# Recognition of CheD by a four-helix minibinder

The target was a probable chemoreceptor glutamine deamidase, CheD, from Desulfocurvibacter africanus. Its binding site combined loops and short helical stretches, with exposed nonpolar side chains lying among polar and charged ones.

Target sequence: MPRIRTDGHPAGQCSSSGSVGSGPRVQGEVVILGVGAFGVTPRQNGSLRTLALGSCVALILHHRERAFAGMVHIALPDSAINPARAIELPGYFVNTGVEALMRAMAKFADDLPVGLTACLVGGANVLKAGSLFNIGEKNVAALRKELSRRRFTTLMEDVGGTISRSVQVDAATGCVLITSPGRESWEVRP

Starting binder, 66 residues: MSEEEDRYVELLEQNPDGEVFRDLVEPAREKGSEEEVIKTVSRVMGFSERQTRIFRRFVERYRRRR

Here is the predicted structure of the unmutated complex.
């Protein structure tokens, strides 16, 4: 069965400031996720965005064949830090946030994580005097471990450093676009 | 209480990481359980004594400035 966008819809194509693919693409709805929030966009034209990732990390999941995406904005690595908060806002912690996002994604595809690409964005140390608490490193490490335990085989990363990042994923293409103050936008590439 | 530790508290007060820490401790302020939160966060995150002192001082300064 032919797909309407087979010739111009590979992963990694974003339309932030230029031509993408073989023709114009209609912008869909953008859902903005706050700290500890997660969501899934089941529509091919939808996007998920989160802002101002310092030491926080966005986990982004994309199912290429079914063209849906999920995102969670994670602040801390372990729900043992505050179990009551994890009940109210499971996306706040790596362990509960990954579980919650995977359950939401499972409504749209069987046999996950088969077919998913994962991407981590954020985890910086934005304090100018250096990082005292290494929260960003701990979040990234916990996410890598959780995804490995769940047998993810495709993981892209744009993590660390000292910059603040905002990120958006396009459900149709899986393109992950990053913006940061004082810099031109860029895509996460394999 | 070193001057360097106070500088780190000031930097944390001006940083998004400070917002995460404030979000964790705010529910405990009215209950008087801030020390329990400080101990739990420090234990789970593996903070050193120095890191715990800085975190505690950050929480104390946050409480007084409100």
């Amino acid at each position: 069965m032919p797909r309407i966008r087979t010739d111009g819809h590979p992963a990694g194509q974003c339309s932030s400031s230029g031509s993408v693919g073989s023709g114009p693409r209609v912008q869909g709805e953008v859902v903005i996720l706050g700290v500890g929030a997660f969501g899934v966009t089941p529509r091919q034209n939808g996007s998920l965005r989160t802002l101002a990732l310092g030491s926080c990390v966005a986990l982004i999941l994309h199912h290429r064949e079914r063209a849906f995406a999920g995102m969670v904005h994670i602040a801390l690595p372990d729900s043992a830090i505050n179990p009551a908060r994890a009940i109210e806002l499971p996306g706040y912690f790596v362990n509960t946030g990954v579980e919650a996002l995977m359950r939401a994604m499972a409504k749209f595809a069987d046999d996950l994580p088969v077919g998913l690409t994962a991407c981590l964005v954020g985890g910086a140390n934005v304090l100018k005097a250096g990082s005292l608490f290494n929260i960003g490193e701990k979040n990234v490490a916990a996410l890598r471990k959780e995804l490995s335990r769940r047998r993810f085989t495709t993981l892209m990363e744009d993590v660390g450093g000292t910059i603040s990042r905002s990120v958006q994923v396009d459900a149709a293409t899986g393109c992950v676009l990053i913006t940061s103050p004082g810099r031109e936008s860029w895509e996460v590439r394999p | 209480m070193s001057e360097e530790e106070d500088r780190y508290v000031e930097l944390l007060e001006q940083n998004p990481d400070g917002e995460v820490f404030r979000d964790l401790v705010e529910p405990a302020r009215e209950k008087g359980s801030e020390e329990e939160v400080i101990k739990t966060v420090s234990r789970v995150m593996g903070f050193s004594e120095r890191q715990t002192r800085i975190f505690r001082r950050f929480v104390e300064r946050y409480r007084r400035r409100r």

One part of the target site ran from Ala75 to Tyr92 and included Leu76, Ile81 and Arg85. Another comprised the loop from Val126 to Phe133, followed by Ile135 and Lys138, with Ser55 nearby. All structures and binding outcomes described here were computed, not measured. Every mutation was in the binder, and each variant was built on and compared with the reference, the best design up to that point.

## The nonpolar contacts around Leu76 and Phe133

The first variant combined p.Arg7Val in helix 1 with p.Leu24His in helix 2 and was predicted to bind far worse than the starting design. Binder Arg7 had only grazed the target's Ala129, whereas Leu24 had rested against its Leu76 and Ile81. The variant could not be placed reliably on the target. A polar imidazole between these aliphatic side chains was the likelier cause, although the mutations were not tested separately.

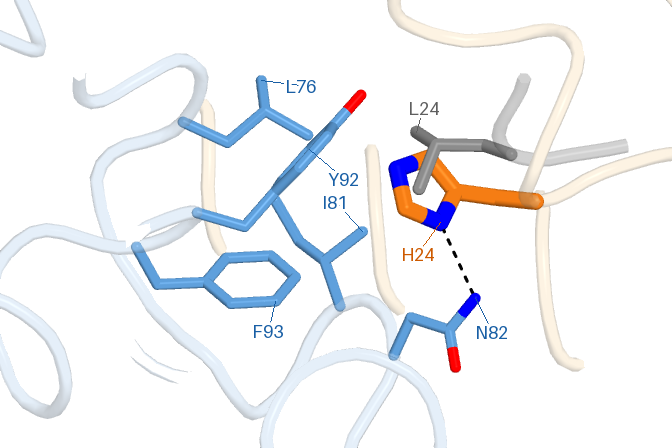
Close-up of p.Leu24His near target Leu76, Ile81 and Tyr92, with the old side chain gray, the new one orange and target residues blue. These views use one predicted model apiece and draw its polar contacts as dashes; the discussion ignores those that don't recur across predictions.

In helix 4, p.Ile54Tyr was expected to hurt. Like the isoleucine, the tyrosine lay against target Leu132 and Phe133, and binder Leu12 gained contact with target Leu127. The contacts did not account for the decline, though a large, flat ring may have fitted less well than a compact aliphatic group.

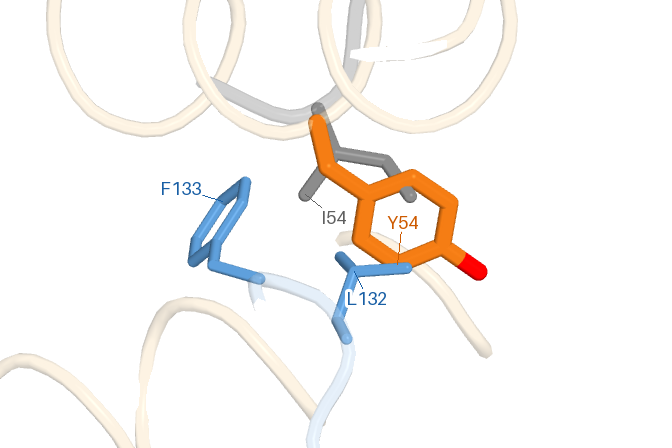
The p.Ile54Tyr mutation beside target Leu132 and Phe133.

With p.Met45Trp in helix 3, the modelled interface deteriorated severely. The methionine had nestled against target Leu76, Pro77 and Ile81 while its backbone hydrogen-bonded to Lys138. With tryptophan, no dependable arrangement of the complex emerged. The space probably suited a slender, flexible chain and could not accommodate a rigid indole.

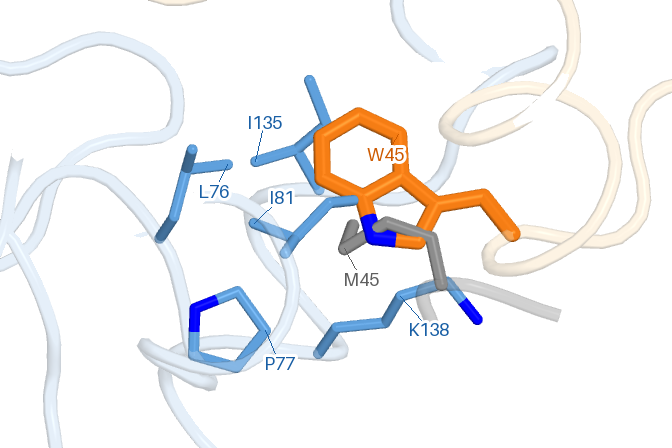
The p.Met45Trp mutation among target Leu76, Pro77, Ile81, Ile135 and Lys138.

## Helix 4 and the Leu132–Phe133 edge

The p.Gln51Arg variant was predicted to bind worse. Arginine kept the glutamine's hydrogen bond to the backbone of target Leu132, but leaned on Leu132 instead of Phe133. In helix 3, binder Thr40, Val44 and Met45 lost contact with target Ile81, Ala80 and Leu76, respectively, although Met45 reached Ile135 and binder Pro27 met Asn82. The longer, positive side chain may have shifted the binder's seating.

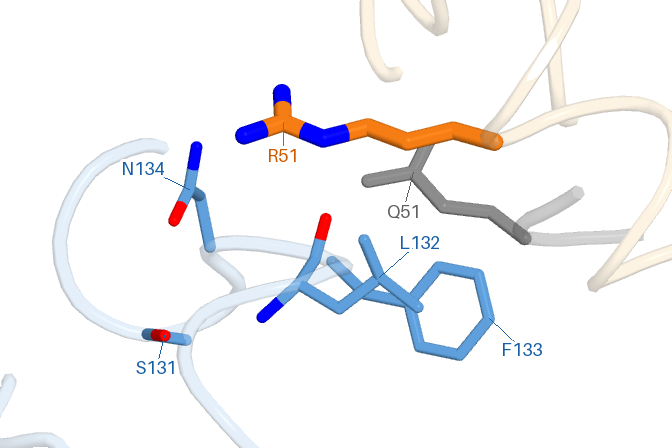
The p.Gln51Arg mutation beside target residues Ser131 to Asn134.

One position earlier, p.Arg50Thr left predicted binding essentially unchanged. The arginine had only brushed target Leu132, and threonine made no persistent contact with the target, so there was apparently little to lose.

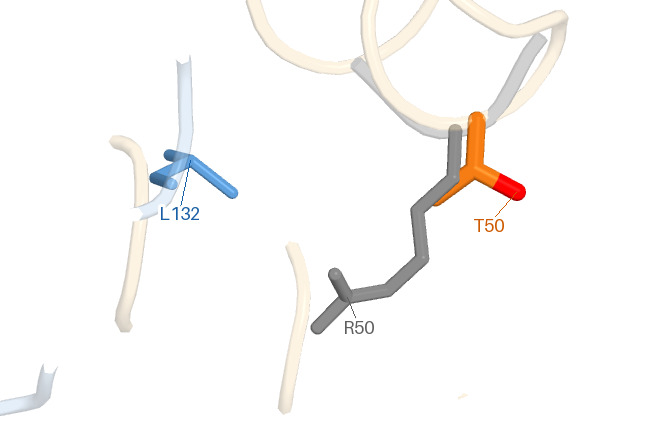
The p.Arg50Thr mutation near target Leu132.

At the same position, p.Arg50Gln was expected neither to help nor to hurt appreciably. Glutamine also formed no lasting contact, which suggested that neither the length nor the charge of Arg50 mattered much. The starting design remained the reference.

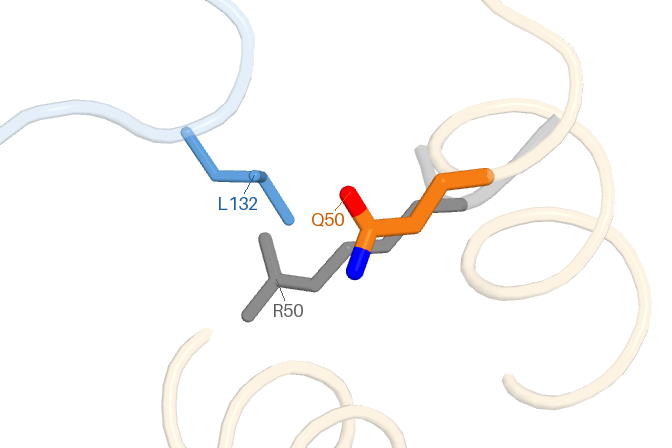
The p.Arg50Gln mutation near target Leu132.

When p.Leu11Ala in helix 1 was paired with p.Gln51Glu, the modelled interface improved. Leu11 had lain on target Ala129, while the alanine merely skimmed Leu127. Glu51 rested against both target Leu132 and Phe133 and hydrogen-bonded to the backbone of Phe133, where glutamine had used that of Leu132. A carboxylate is a good acceptor for a backbone NH, which may have suited this loop, but neither mutation could be credited alone.

Binder Leu12 also took over from Asn15 against target Leu127, while binder Val20 and Asp23 stopped packing against target Ala75 and Tyr92. Both mutations were carried forward in the new reference.

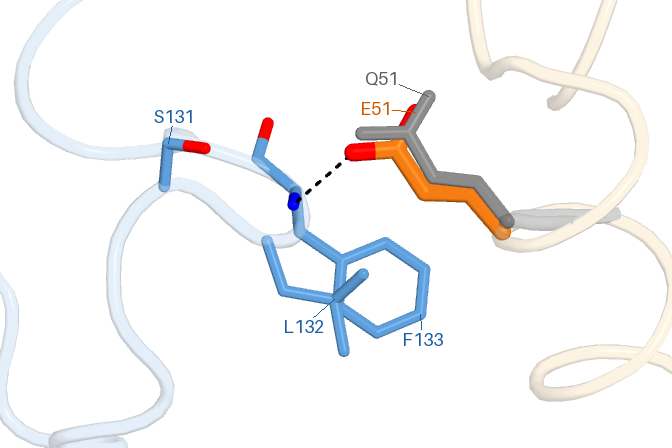
The p.Gln51Glu mutation beside target Ser131, Leu132 and Phe133.

Shortening a helix 4 side chain through p.Ile54Val was expected to hurt. Isoleucine had touched target Leu132 and Phe133, but valine reached only Phe133, which binder Phe55 now also met. Since the larger tyrosine had fared worse too, the position seemed sensitive to side-chain size and shape.

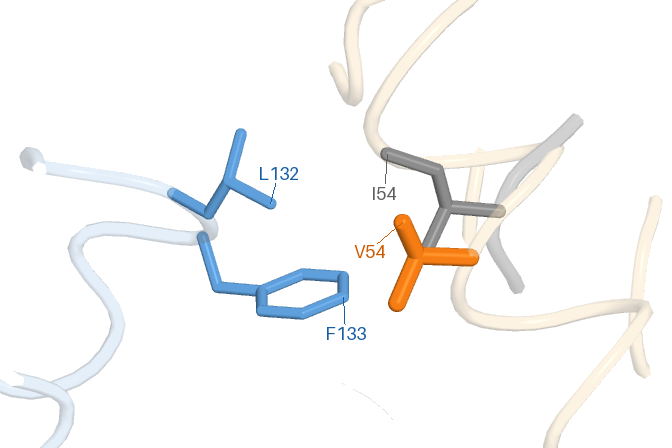
The p.Ile54Val mutation beside target Leu132 and Phe133.

## Ser55 and the loop through Ala129

The modelled interface deteriorated with p.Asp17Asn in helix 2. Asparagine preserved both the hydrogen bond to target Ser55 and the contact with Ile135. Elsewhere, binder Asn15 regained target Leu127, and binder Ile54 lost Leu132. Because the two side chains were nearly the same size, the negative charge may have mattered, perhaps by making aspartate the stronger hydrogen-bond acceptor.

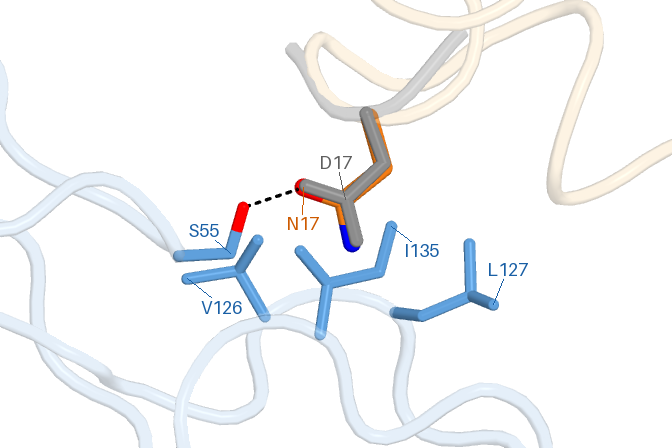
The p.Asp17Asn mutation near target Ser55, Val126, Leu127 and Ile135.

A variant carrying the reversion p.Ala11Leu together with p.Val41Ser in helix 3 was predicted to bind worse. The restored leucine only grazed target Leu127 and Ala129, and serine, like valine, lay at the fringe of target Ile81. Binder Met45 lost its backbone hydrogen bond to target Lys138, and binder Asp17 and Thr40 parted from Ile135 and Ile81, although some other contacts returned. Serine may have weakened the binder's own helical packing, but its share of the loss was unknown.

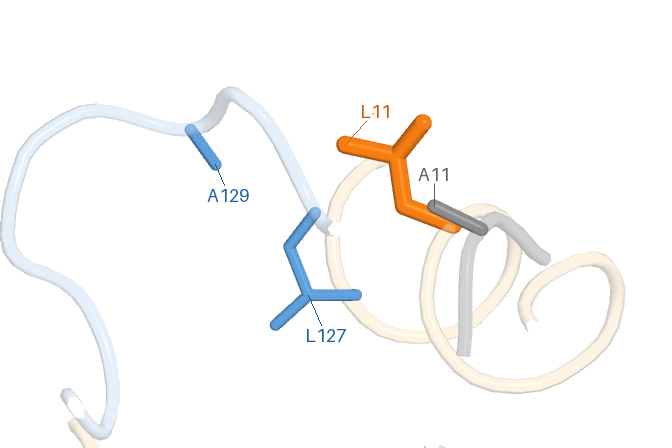
The p.Ala11Leu mutation near target Leu127 and Ala129.

Combining p.Tyr8Glu in helix 1 with the reversion p.Glu51Gln was also expected to hurt. The tyrosine ring had covered target Ala129 and Leu132, whereas glutamate reached only Leu132. At binder position 51, the hydrogen bond moved from the backbone of target Phe133 back to that of Leu132. Reduced nonpolar cover, the loss of the carboxylate at 51, or both could have been responsible.

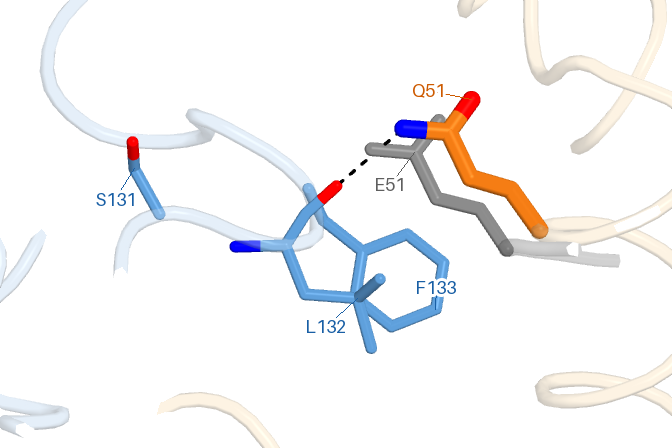
The p.Glu51Gln mutation beside target Ser131, Leu132 and Phe133.

## Helix 2 against Leu76 and Arg85

The p.Val20Ile variant was predicted to bind better. Both side chains rested on target Leu76, but binder Asn15 now lay against target Val126 and Leu127 and hydrogen-bonded to the Val126 backbone. The added methylene may have filled the space beside Leu76 more snugly and settled the neighbouring binder loop. This variant, which retained Ala11 and Glu51, became the reference.

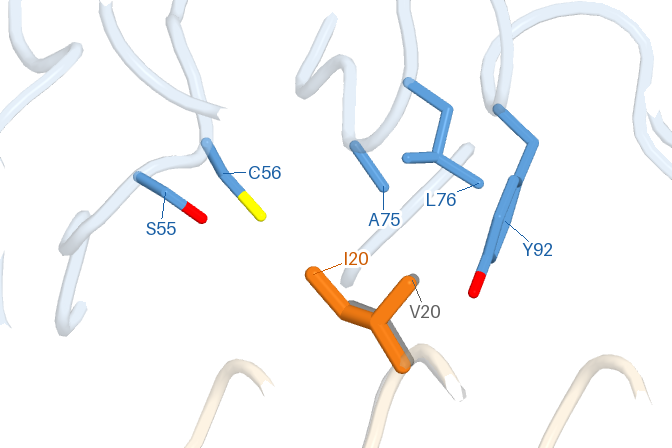
The p.Val20Ile mutation near target Ser55, Cys56, Ala75, Leu76 and Tyr92.

With p.Asp23Met and p.Arg50Gln together, the modelled interface deteriorated markedly. Binder Asp23 had formed a salt bridge with target Arg85 in the starting design, but in this reference its link to Arg85 was a backbone hydrogen bond. Methionine spread over target Leu76, Arg85 and Tyr92, with a backbone hydrogen bond to Asn82, and binder Gln50 met target Leu132. Binder Glu26 gained a salt bridge to Arg85, yet binder Asp17, Thr40 and Val44 lost contact with target Ile135, Ile81 and Ala80.

Since p.Arg50Gln alone had been neutral in an earlier reference, suspicion fell mainly on the methionine. Its new contacts may have come at the expense of established ones.

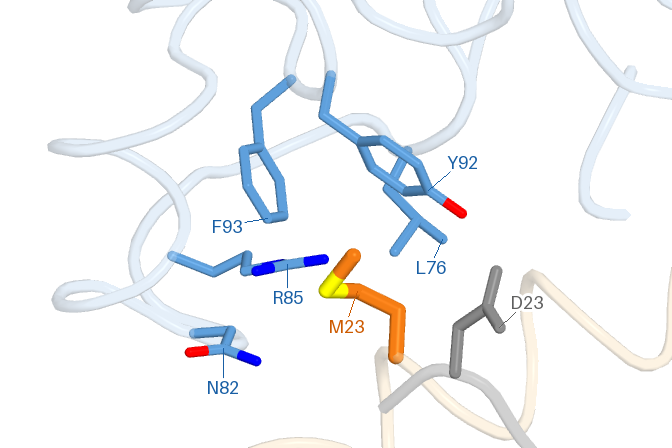
The p.Asp23Met mutation near target Leu76, Asn82, Arg85 and Tyr92.

Pairing p.Asp17Leu with p.Asp23Met gave a design predicted to bind worse. Leu17 lay against target Phe133 and Ile135 but could not hydrogen-bond to Ser55. Met23 touched target Tyr92, and the backbone bond to Arg85 disappeared. Binder Phe47 replaced Phe21 against target Ile135. Nonpolar contact apparently did not compensate for removing the aspartates, although their separate contributions were unresolved.

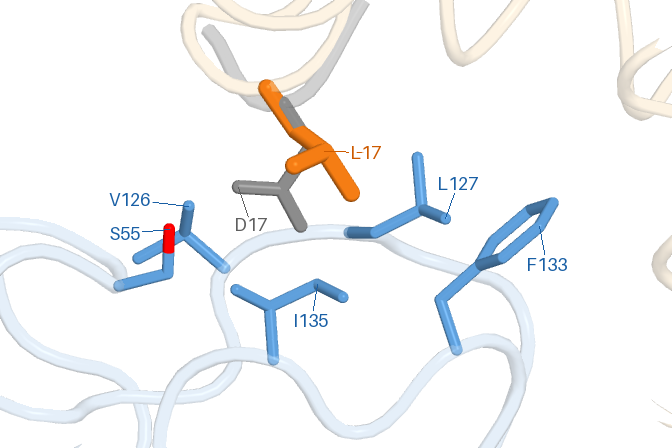
The p.Asp17Leu mutation near target Ser55, Phe133 and Ile135.

## The rim around Ile81 and Asn82

In helix 3, p.Val44Ile made little difference to predicted binding. Isoleucine met the same target residues as valine: Asp78, Ala80 and Ile81. Binder Met45 gained packing against target Lys138, while binder Asn15 and Thr40 lost theirs against Val126 and Ile81. The position seemed to tolerate the extra carbon without benefiting from it, and valine was retained.

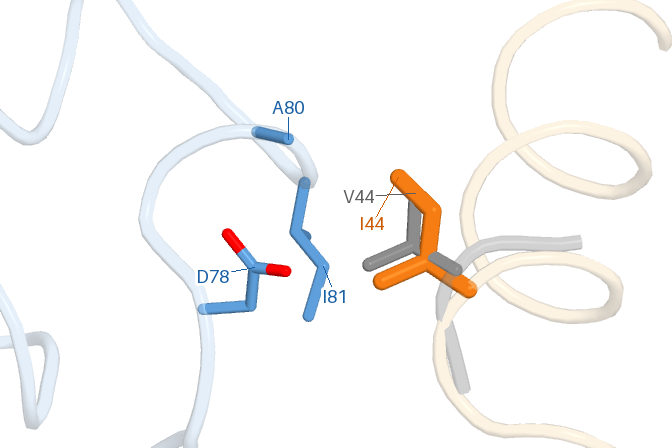
The p.Val44Ile mutation beside target Asp78, Ala80 and Ile81.

The combination of p.Pro27Tyr in helix 2 with p.Ile54Val was expected to hurt. Proline had made only glancing contact with target Arg85, whereas tyrosine lay against Asn82. Binder Leu24, Thr40 and Val44 lost contact with target Leu76, Ile81 and Ala80, respectively. Val54 touched both target Leu132 and Phe133 here, while Ile54 in this reference touched only Phe133, so reach toward Leu132 was not a general explanation for valine's poorer showing.

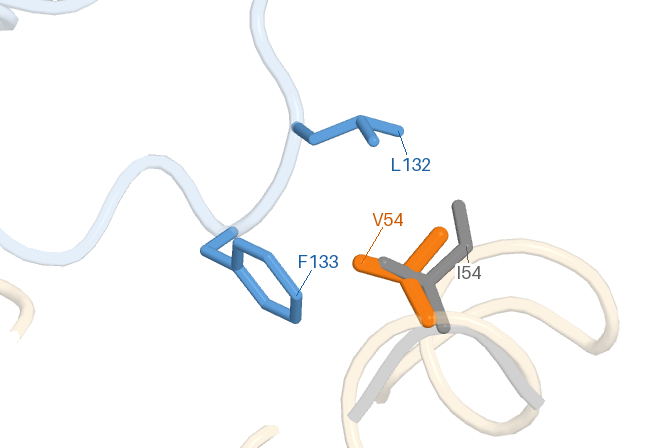
The p.Ile54Val mutation beside target Leu132 and Phe133.

On its own, p.Pro27Tyr was again predicted to bind worse. The ring rested on target Asn82, and the same contacts of binder Leu24, Thr40 and Val44 disappeared, so those losses did not require the valine mutation. A bulky group at this rim may have propped the binder away from the nonpolar patch, and removing proline may also have changed the course of helix 2.

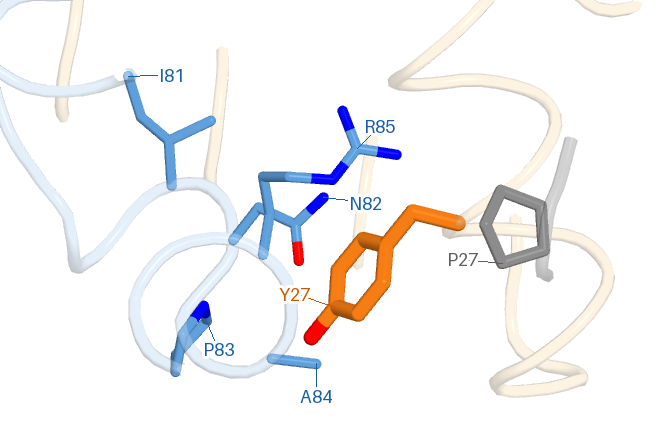
The p.Pro27Tyr mutation beside target residues Ile81 to Arg85.

## The assembled interface

The best design overall carried p.Leu11Ala, p.Val20Ile and p.Gln51Glu. It was predicted to bind far better than the starting design, and its interface was modelled with confidence.

Final binder: MSEEEDRYVEALEQNPDGEIFRDLVEPAREKGSEEEVIKTVSRVMGFSERETRIFRRFVERYRRRR

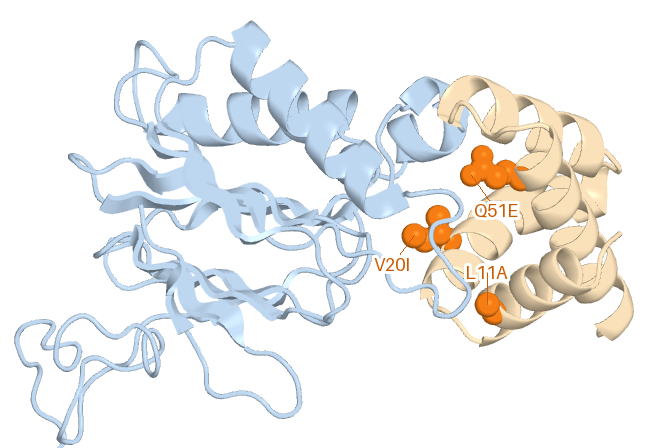
The whole final complex, with the target pale blue, the binder pale orange and side chains differing from the start shown as orange spheres.

The predictions favored closely fitted nonpolar side chains on two target patches. Around Leu76 and Ile81, these were binder Ile20, Leu24 and the flexible Met45, supported by Thr40 and by valine or isoleucine at 44. Around Phe133 they were binder Leu12, Phe21, Phe47 and Ile54, with Tyr8 covering target Ala129 and Leu132. Of these, Leu12, Phe21, Thr40 and Phe47 were never varied, so their roles rested on modelled contacts alone.

Among the polar groups, the predictions favored aspartate at binder position 17, facing target Ser55, and glutamate at 51, facing the Phe133 backbone, the latter introduced together with alanine at 11. Binder Asn15 hydrogen-bonded to the backbone of target Val126, and the backbones of binder Asp23 and Met45 bonded to Arg85 and Lys138. Position 50 tolerated the polar alternatives tried alone.

The predictions disfavored large aromatic rings at binder positions 27, 45 and 54, valine at 54, arginine at 51 and loss of the carboxylate at 17. Histidine at 24 and methionine at 23 were also suspect, though both were seen only in combinations. New contacts at the rim were generally a poor exchange when the packing around target Leu76 and Ile81 was lost.